The target is a nucleotidyltransferase family protein from Clostridium.

Target sequence: MLKREDIMEILEELNFPKEHYWVLAGASLVMHGVKNETRDIDLGCSKFLFESLIKNGYKPIVLKNSSRVIRVNEGLEIFEEWNVDNVELINNLPVGSLESIRKHKIKLGREKDLRDIELIDSFLQQK

Starting nanobody, numbered sequentially along the chain: EVQLVESGGGVVQPGGSLRLSCVASRIIPRIRGTAWYRQTPGNQRDWLATIIGKKLISYADSVKGRFTVSRDNAKNTVYLQMNSLRPEDTALYYCRDLAKGYWGQGTLVTVSS

Predicted structure:
């Protein structure tokens, strides 16, 4: 399981250009403080970064919906053009806003996504 | 300029162990995300293991349970501990810096009786 410090260390070591990616899903919730830990890191990225990674030897996988992903490691995936409405800097790292993450989880509608929506809403109500 | 140096290769009997080292040059203030590969003549380099940060670690199925990747940030070094070595593990072993994609020069491991 990955805590905030682990996510920061991993992303800083990869050193991807920060204007071209953003942290999503469970890892974004850890960065925002909604969760204490997550299993995986999911990133969205621009087409520019995705193509650069291919040139650097990463191999893309084409998903059923024709979108592409790069699996850097078992716990780290980078999705081409998984866009969000807003990106925030948290600890100098680009993270999808809670509003953007919540919006996407509503669209997905899986049981785990509904649980995450509840955590986000509880977190926001404490303000 | 990034420069990686592998060391620790040698000749070992089947069932033996070796520890390889990957040391980053003084140009990099500390070692970063690192992967280990090996290559036999006439073949592509095969991925073996990756370590990014302290916790993001993965292995190829062919070496899982026998090889362990680790790091010592104070020594700017990544290690590959290879146990239960087999003749098919004979190869030139490389480390790679994942941030820039640089390769080391390689260190030879020979497993033979």

All structures and shifts in binding described here are computed predictions, unconfirmed by experiment.

## Design 1

The binder mutations Pro29→Gly/Lys54→Arg are predicted to be helpful. Lys54, in CDR2, makes a backbone hydrogen bond to target Glu9; arginine keeps it and adds a salt bridge to this acidic helix residue. Position 29 in CDR1 has no lasting contact either way, so the salt bridge is the likelier explanation, though neither mutation is tested alone. This becomes the working design.

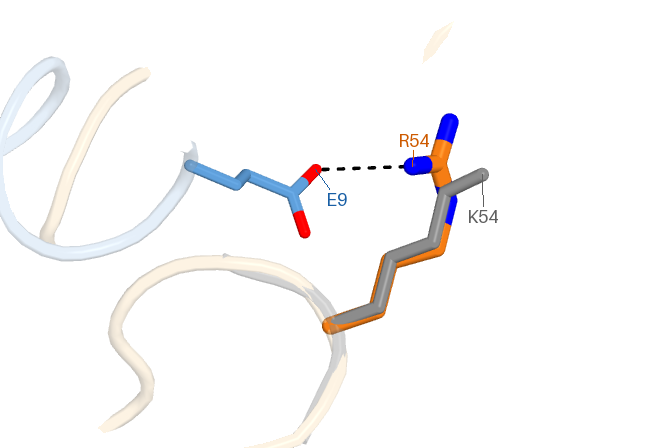
Lys54→Arg beside target Glu9, with the old side chain gray, the new one orange and the target blue. Only one of the repeated predictions is pictured each time, with dashes for its possible hydrogen bonds; the discussion ignores those that don't recur across predictions.

## Design 2

Gly53→Pro/Ala99→Phe is strongly disfavored by the calculation. The backbone of Gly53 in CDR2 hydrogen-bonds to target Glu13, while Ala99 in CDR3 grazes target Glu13, Leu14 and Asn15. The variant cannot be placed reliably. Proline lacks a backbone NH and could break that bond, or phenylalanine may be too bulky.

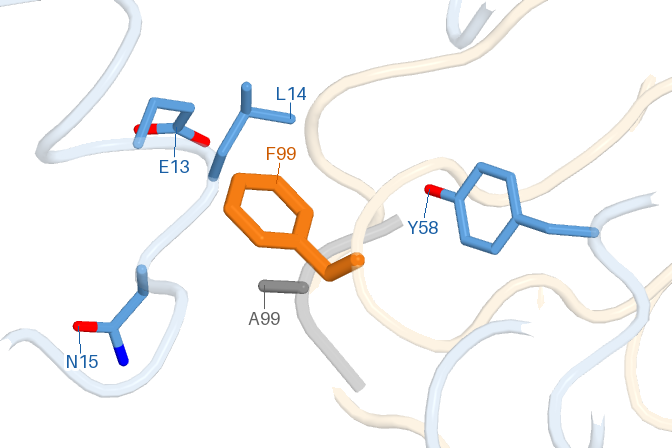
Ala99→Phe near target Glu13, Leu14, Asn15 and Tyr58.

## Design 3

Thr50→Gly/Arg96→Leu is superior by the score. Thr50 in CDR2 has no stable contact, and glycine only brushes target Asn73. In CDR3, Leu96 gives up arginine's hydrogen bond to the backbone of target Asn56.

The benefit may be indirect: binder Ser58 trades packing on target Asn73 for a hydrogen bond and settles against Glu74, while the backbone of binder Leu98 bonds to target Tyr58. Both mutations join the working design.

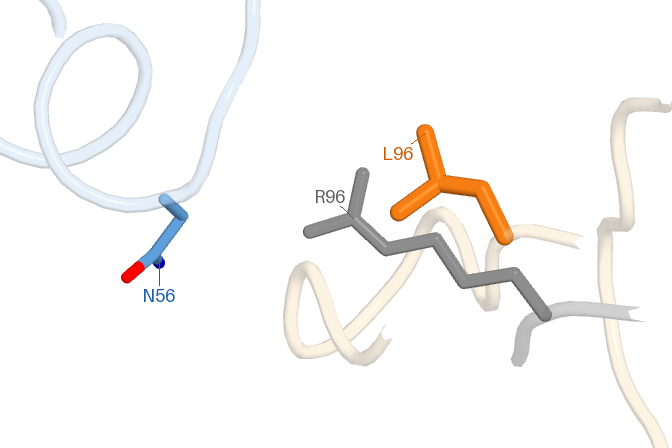
Arg96→Leu beside target Asn56.

## Design 4

Gly50→Pro/Lys55→Asn is predicted to be very harmful. Lys55 in CDR2 lies against target Leu2 and Asp6 and forms a salt bridge with the latter, which short, neutral asparagine cannot do. Proline may also distort the backbone at position 50. With no dependable model of the complex, both explanations remain inferences.

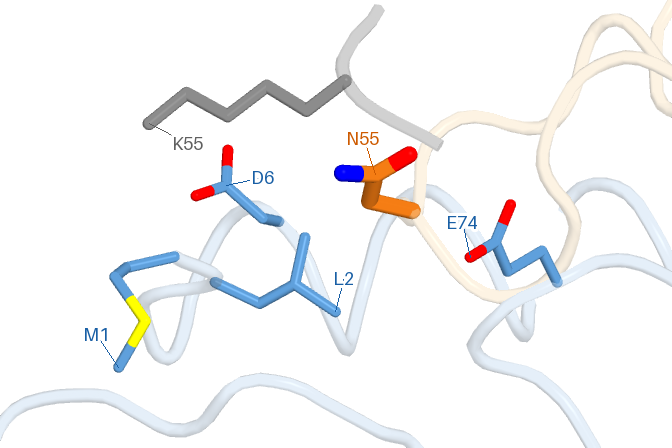
Lys55→Asn laid onto the earlier pose, near target Met1, Leu2, Asp6 and Glu74.

## Design 5

The calculation strongly disfavors Lys55→Phe/Lys100→Ser. No convincing binding arrangement emerges. Phenylalanine is hydrophobic enough to suit target Leu2 but has no charge to pair with Asp6. Since Lys100 in CDR3 only skims target Asn56, position 55 is the stronger suspect.

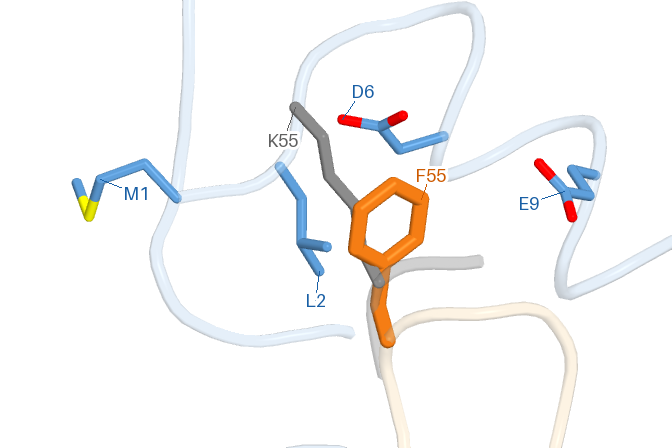
Lys55→Phe near target Met1, Leu2, Asp6 and Glu9.

## Design 6

Lys55→Trp/Lys100→Pro/Gly101→Asp is far inferior by the score. The charged partner of target Asp6 is again removed, and the binder's placement is uncertain. Lys100 and Gly101 hardly reach target Asn56, but adding proline and removing glycine could also reshape CDR3.

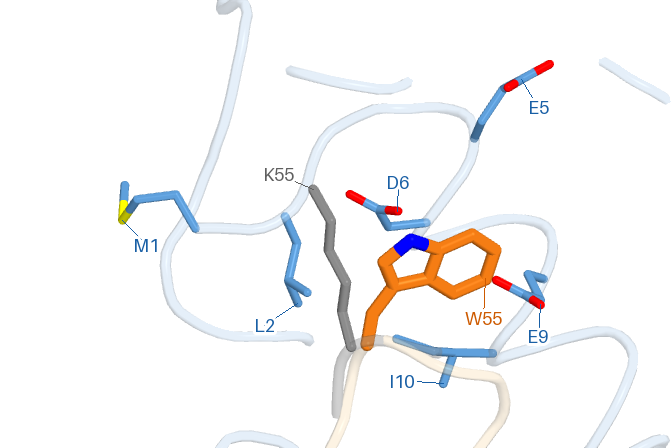
Lys55→Trp laid onto the earlier pose, near target Leu2, Asp6, Glu9 and Ile10.

## Design 7

Gly50→Arg/Arg54→Lys is predicted to be harmful. Binder Arg50 and Lys55 gain hydrogen bonds to the target backbone at Val72 and Met1, respectively. However, Lys54 offers target Glu9 a backbone hydrogen bond in place of the salt bridge. Binder Leu56 also leaves target Gly75, and binder Leu98 leaves target Tyr58. The new bonds apparently do not repay these losses.

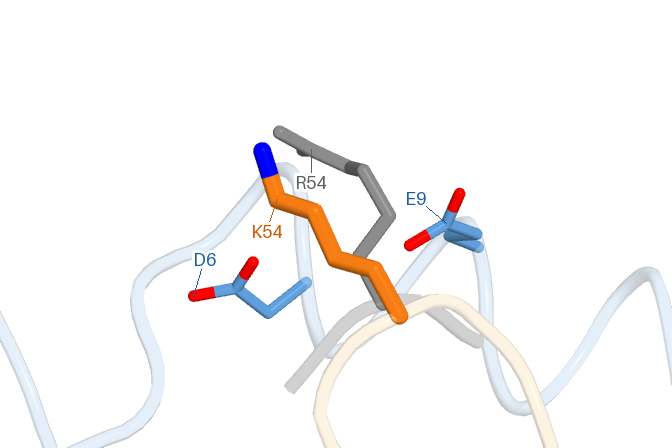
Arg54→Lys beside target Asp6 and Glu9.

## Design 8

Gly50→Thr/Ala99→Val is disfavored by the calculation. Thr50 loses the faint contact with target Asn73, and Val99 brushes only Glu13. Binder Arg71 and the binder's own Asn73 gain polar contacts with target Glu9, but the Ser58 and Leu98 interactions acquired in design 3 disappear. These β-branched side chains may shift how the binder sits.

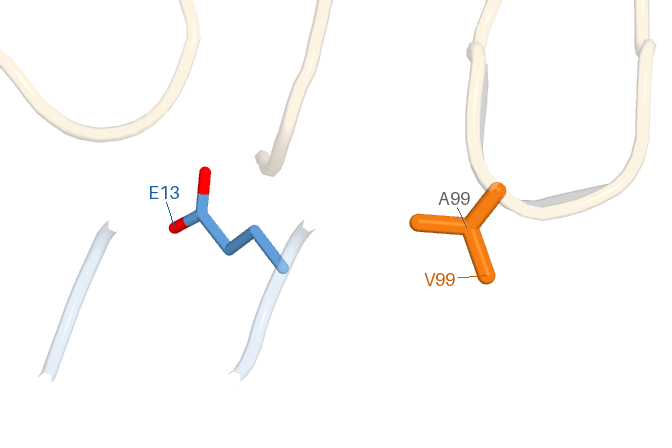
Ala99→Val beside target Glu13, with the old binder laid onto the new pose.

## Design 9

With Gly33→Glu/Ile52→Leu/Leu98→Val, the binder is far inferior by the score. In the working design, the backbone of Gly33 in CDR1 bonds to target Glu13, Ile52 in CDR2 rests on target Ile10, Leu14 and Asn73, and Leu98 in CDR3 meets target Tyr58. The variant yields no trustworthy complex. The new glutamate may be repelled by Glu13, and even conservative hydrophobic swaps can spoil a close fit.

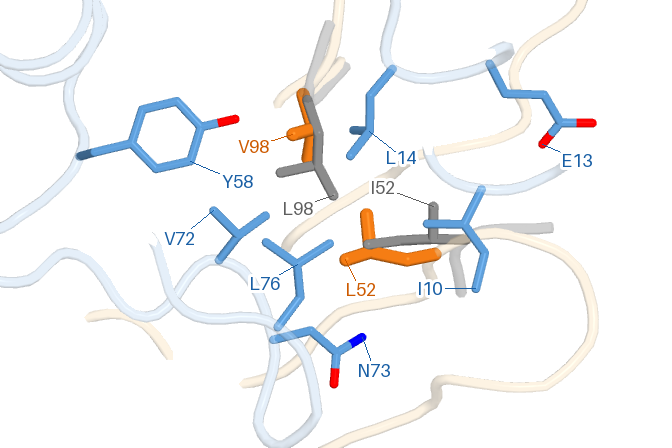
Ile52→Leu/Leu98→Val among target Ile10, Leu14, Tyr58 and Asn73.

## Design 10

Arg32→Val/Ala99→Val is predicted to be very harmful. Val32 in CDR1 still leans on target Glu13, as arginine does, and Val99 turns a light touch on target Leu14 into packing. These contacts do not explain so large a decline, although losing a positive charge beside an acidic helix may contribute.

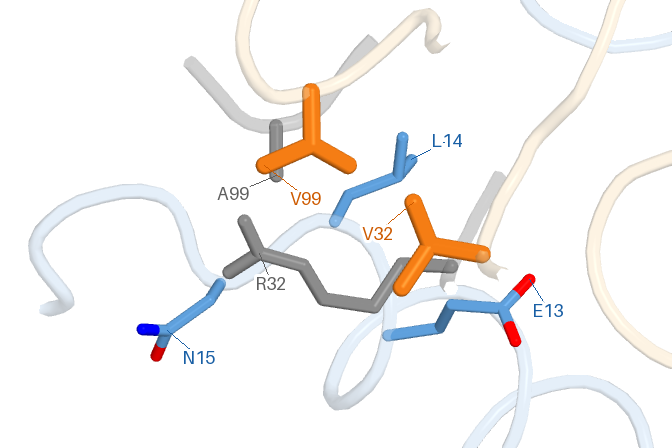
Arg32→Val/Ala99→Val near target Glu13, Leu14 and Asn15.

## Design 11

Gly50→Tyr/Leu56→Phe is heavily disfavored by the calculation. Leu56 in CDR2 nestles among target Ile10, Asn73, Gly75 and Leu76, and binder Gly50 sits near the same asparagine. Aromatic rings at both positions may overfill this space, but the variant's placement is too uncertain to show it.

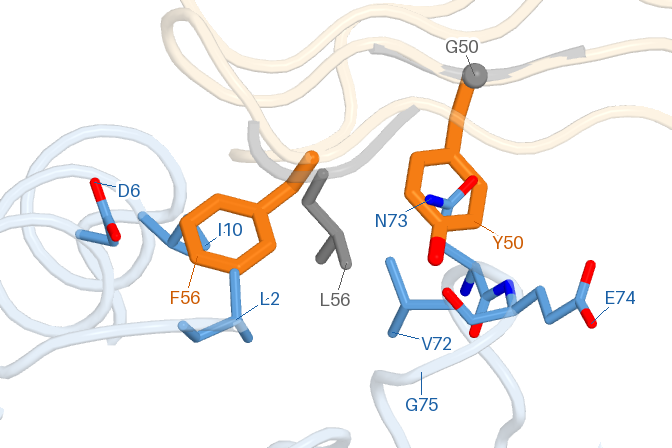
Gly50→Tyr/Leu56→Phe laid onto the earlier pose, near target Ile10, Val72, Asn73 and Gly75.

## Design 12

Arg54→Lys/Leu98→Phe is inferior by the score. Phe98 extends the packing from target Tyr58 to Leu14 and Val72, but lacks leucine's backbone hydrogen bond to Tyr58. Lys54 touches target Glu9 without a salt bridge. Broader hydrophobic contact seems unable to offset the polar losses.

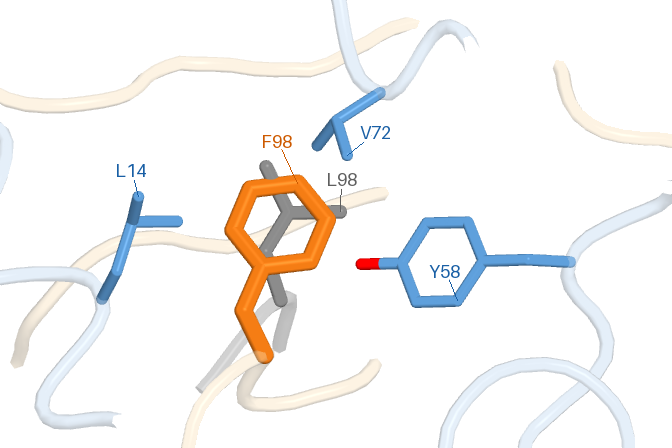
Leu98→Phe among target Leu14, Tyr58 and Val72.

## Design 13

Gly50→Ser/Gly53→Asn/Lys55→Tyr is predicted to be severely harmful. No reliable complex is found. Tyrosine cannot replace the salt bridge to target Asp6, and a side chain at position 53 may obstruct the backbone's approach to target Glu13. The effect of serine, near target Asn73, cannot be separated from these.

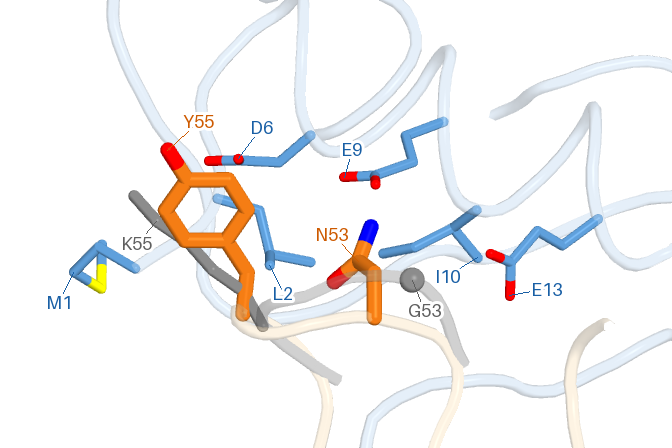
Gly53→Asn/Lys55→Tyr laid onto the earlier pose, near target Leu2, Asp6 and Glu13.

## Design 14

The calculation disfavors Arg54→Lys/Leu98→Phe/Ala99→Ser. Ser99 rests against target Asn15, and Phe98 against Tyr58 and Val72. Binder Arg32 and Lys55 add hydrogen bonds to the target backbone at Glu12 and Met1. Yet the Glu9 salt bridge and Tyr58 hydrogen bond are missing, as in design 12, which suggests a shared cause.

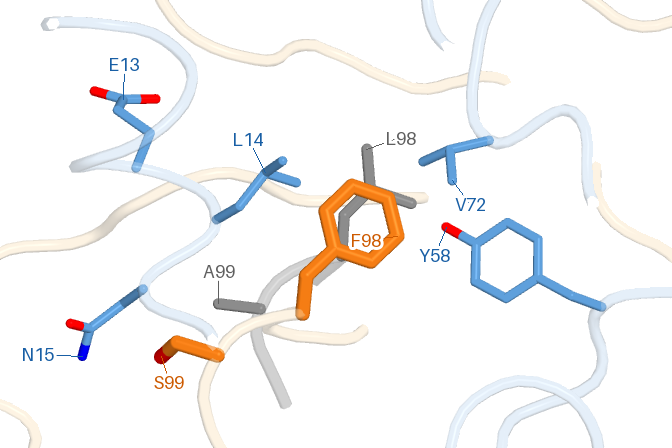
Leu98→Phe/Ala99→Ser near target Leu14, Asn15, Tyr58 and Val72.

## Design 15

Arg32→Trp/Leu96→Arg/Lys100→Asn is far superior by the score. Where Arg32 packs against target Glu13, the broad tryptophan ring covers Glu12 as well, and neighboring binder Gly33 gains a backbone-to-backbone hydrogen bond with Glu13. Arg96 restores its bond to the backbone of target Asn56. Asn100 makes no lasting contact, and binder Leu98 releases target Tyr58.

Closer seating of CDR1 and the restored CDR3 bond may both contribute. All three mutations enter the working design.

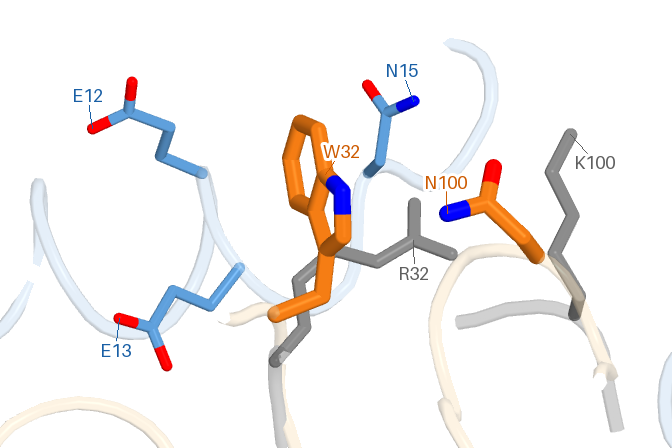
Arg32→Trp/Lys100→Asn near target Glu12, Glu13 and Asn15.

## Design 16

Trp32→Arg/Gly33→Tyr/Ile57→Lys is strongly disfavored by the calculation. Tyr33 reaches target Leu14 and Tyr58, Lys57 in CDR2 grazes target Asn73 and Glu74, and binder Lys64 and Arg71 gain salt bridges. However, position 32 no longer covers target Glu12, and the bond from position 33 to Glu13 is no longer between backbones. Binder Arg30 loses its salt bridges to both glutamates, and Arg96 its bond to target Asn56. Tyrosine's bulk or the loss of tryptophan may unseat CDR1.

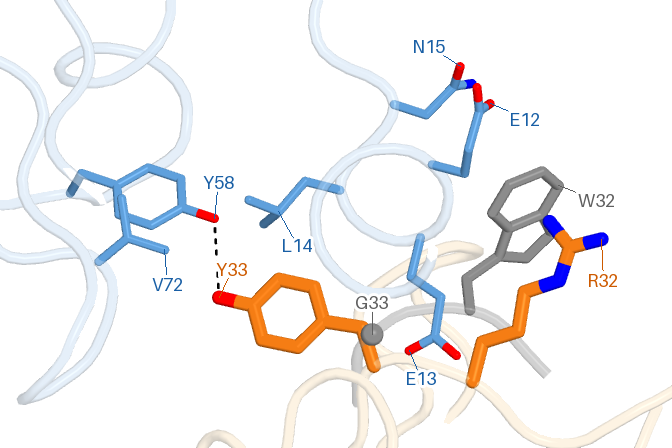
Trp32→Arg/Gly33→Tyr near target Glu12, Glu13, Leu14 and Tyr58.

## What the predictions favor

Design 15 is the best overall, far superior to the start by the score and with a confidently modeled interface. It carries Pro29→Gly/Arg32→Trp/Thr50→Gly/Lys54→Arg/Lys100→Asn, with the original Arg96 restored.

Final sequence: EVQLVESGGGVVQPGGSLRLSCVASRIIGRIWGTAWYRQTPGNQRDWLAGIIGRKLISYADSVKGRFTVSRDNAKNTVYLQMNSLRPEDTALYYCRDLANGYWGQGTLVTVSS

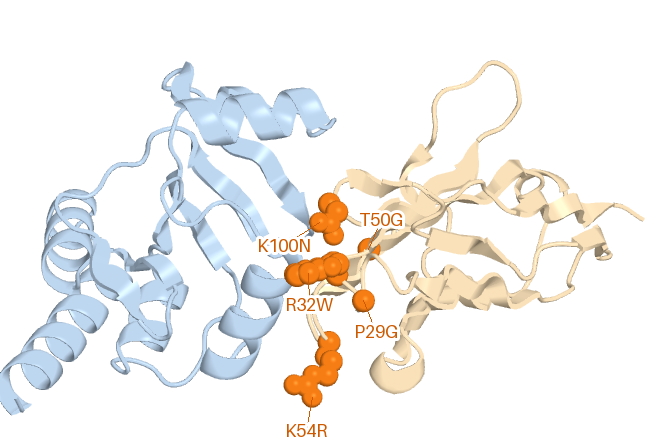
The final complex, with the target pale blue, the binder pale orange and side chains that differ from the start as orange spheres.

The predictions favor positive charges along the target's acidic helix: binder Lys55 pairs with Asp6, Arg54 with Glu9, Arg30 with Glu12 and Glu13, and framework Arg71 with Glu13. They also favor a broad aromatic at binder position 32, and glycines at 33 and 53, whose backbones bond to target Glu13.

Beside these, modest aliphatic side chains suit the target's hydrophobic surface, with binder Ile52, Leu56, Leu98 and Ala99 together covering target Ile10, Leu14 and Leu76. Binder Ser58 and Arg96 supply hydrogen bonds to target Asn73 and Asn56, respectively.

Because every design combines mutations, rules for single positions are tentative. Still, the predictions argue against replacing binder Lys55 with a neutral residue, returning to lysine at 54, adding side chains at 33, 50 or 53, or enlarging 56, 98 or 99. They favor preserving the fit along the helix over adding contacts at its expense.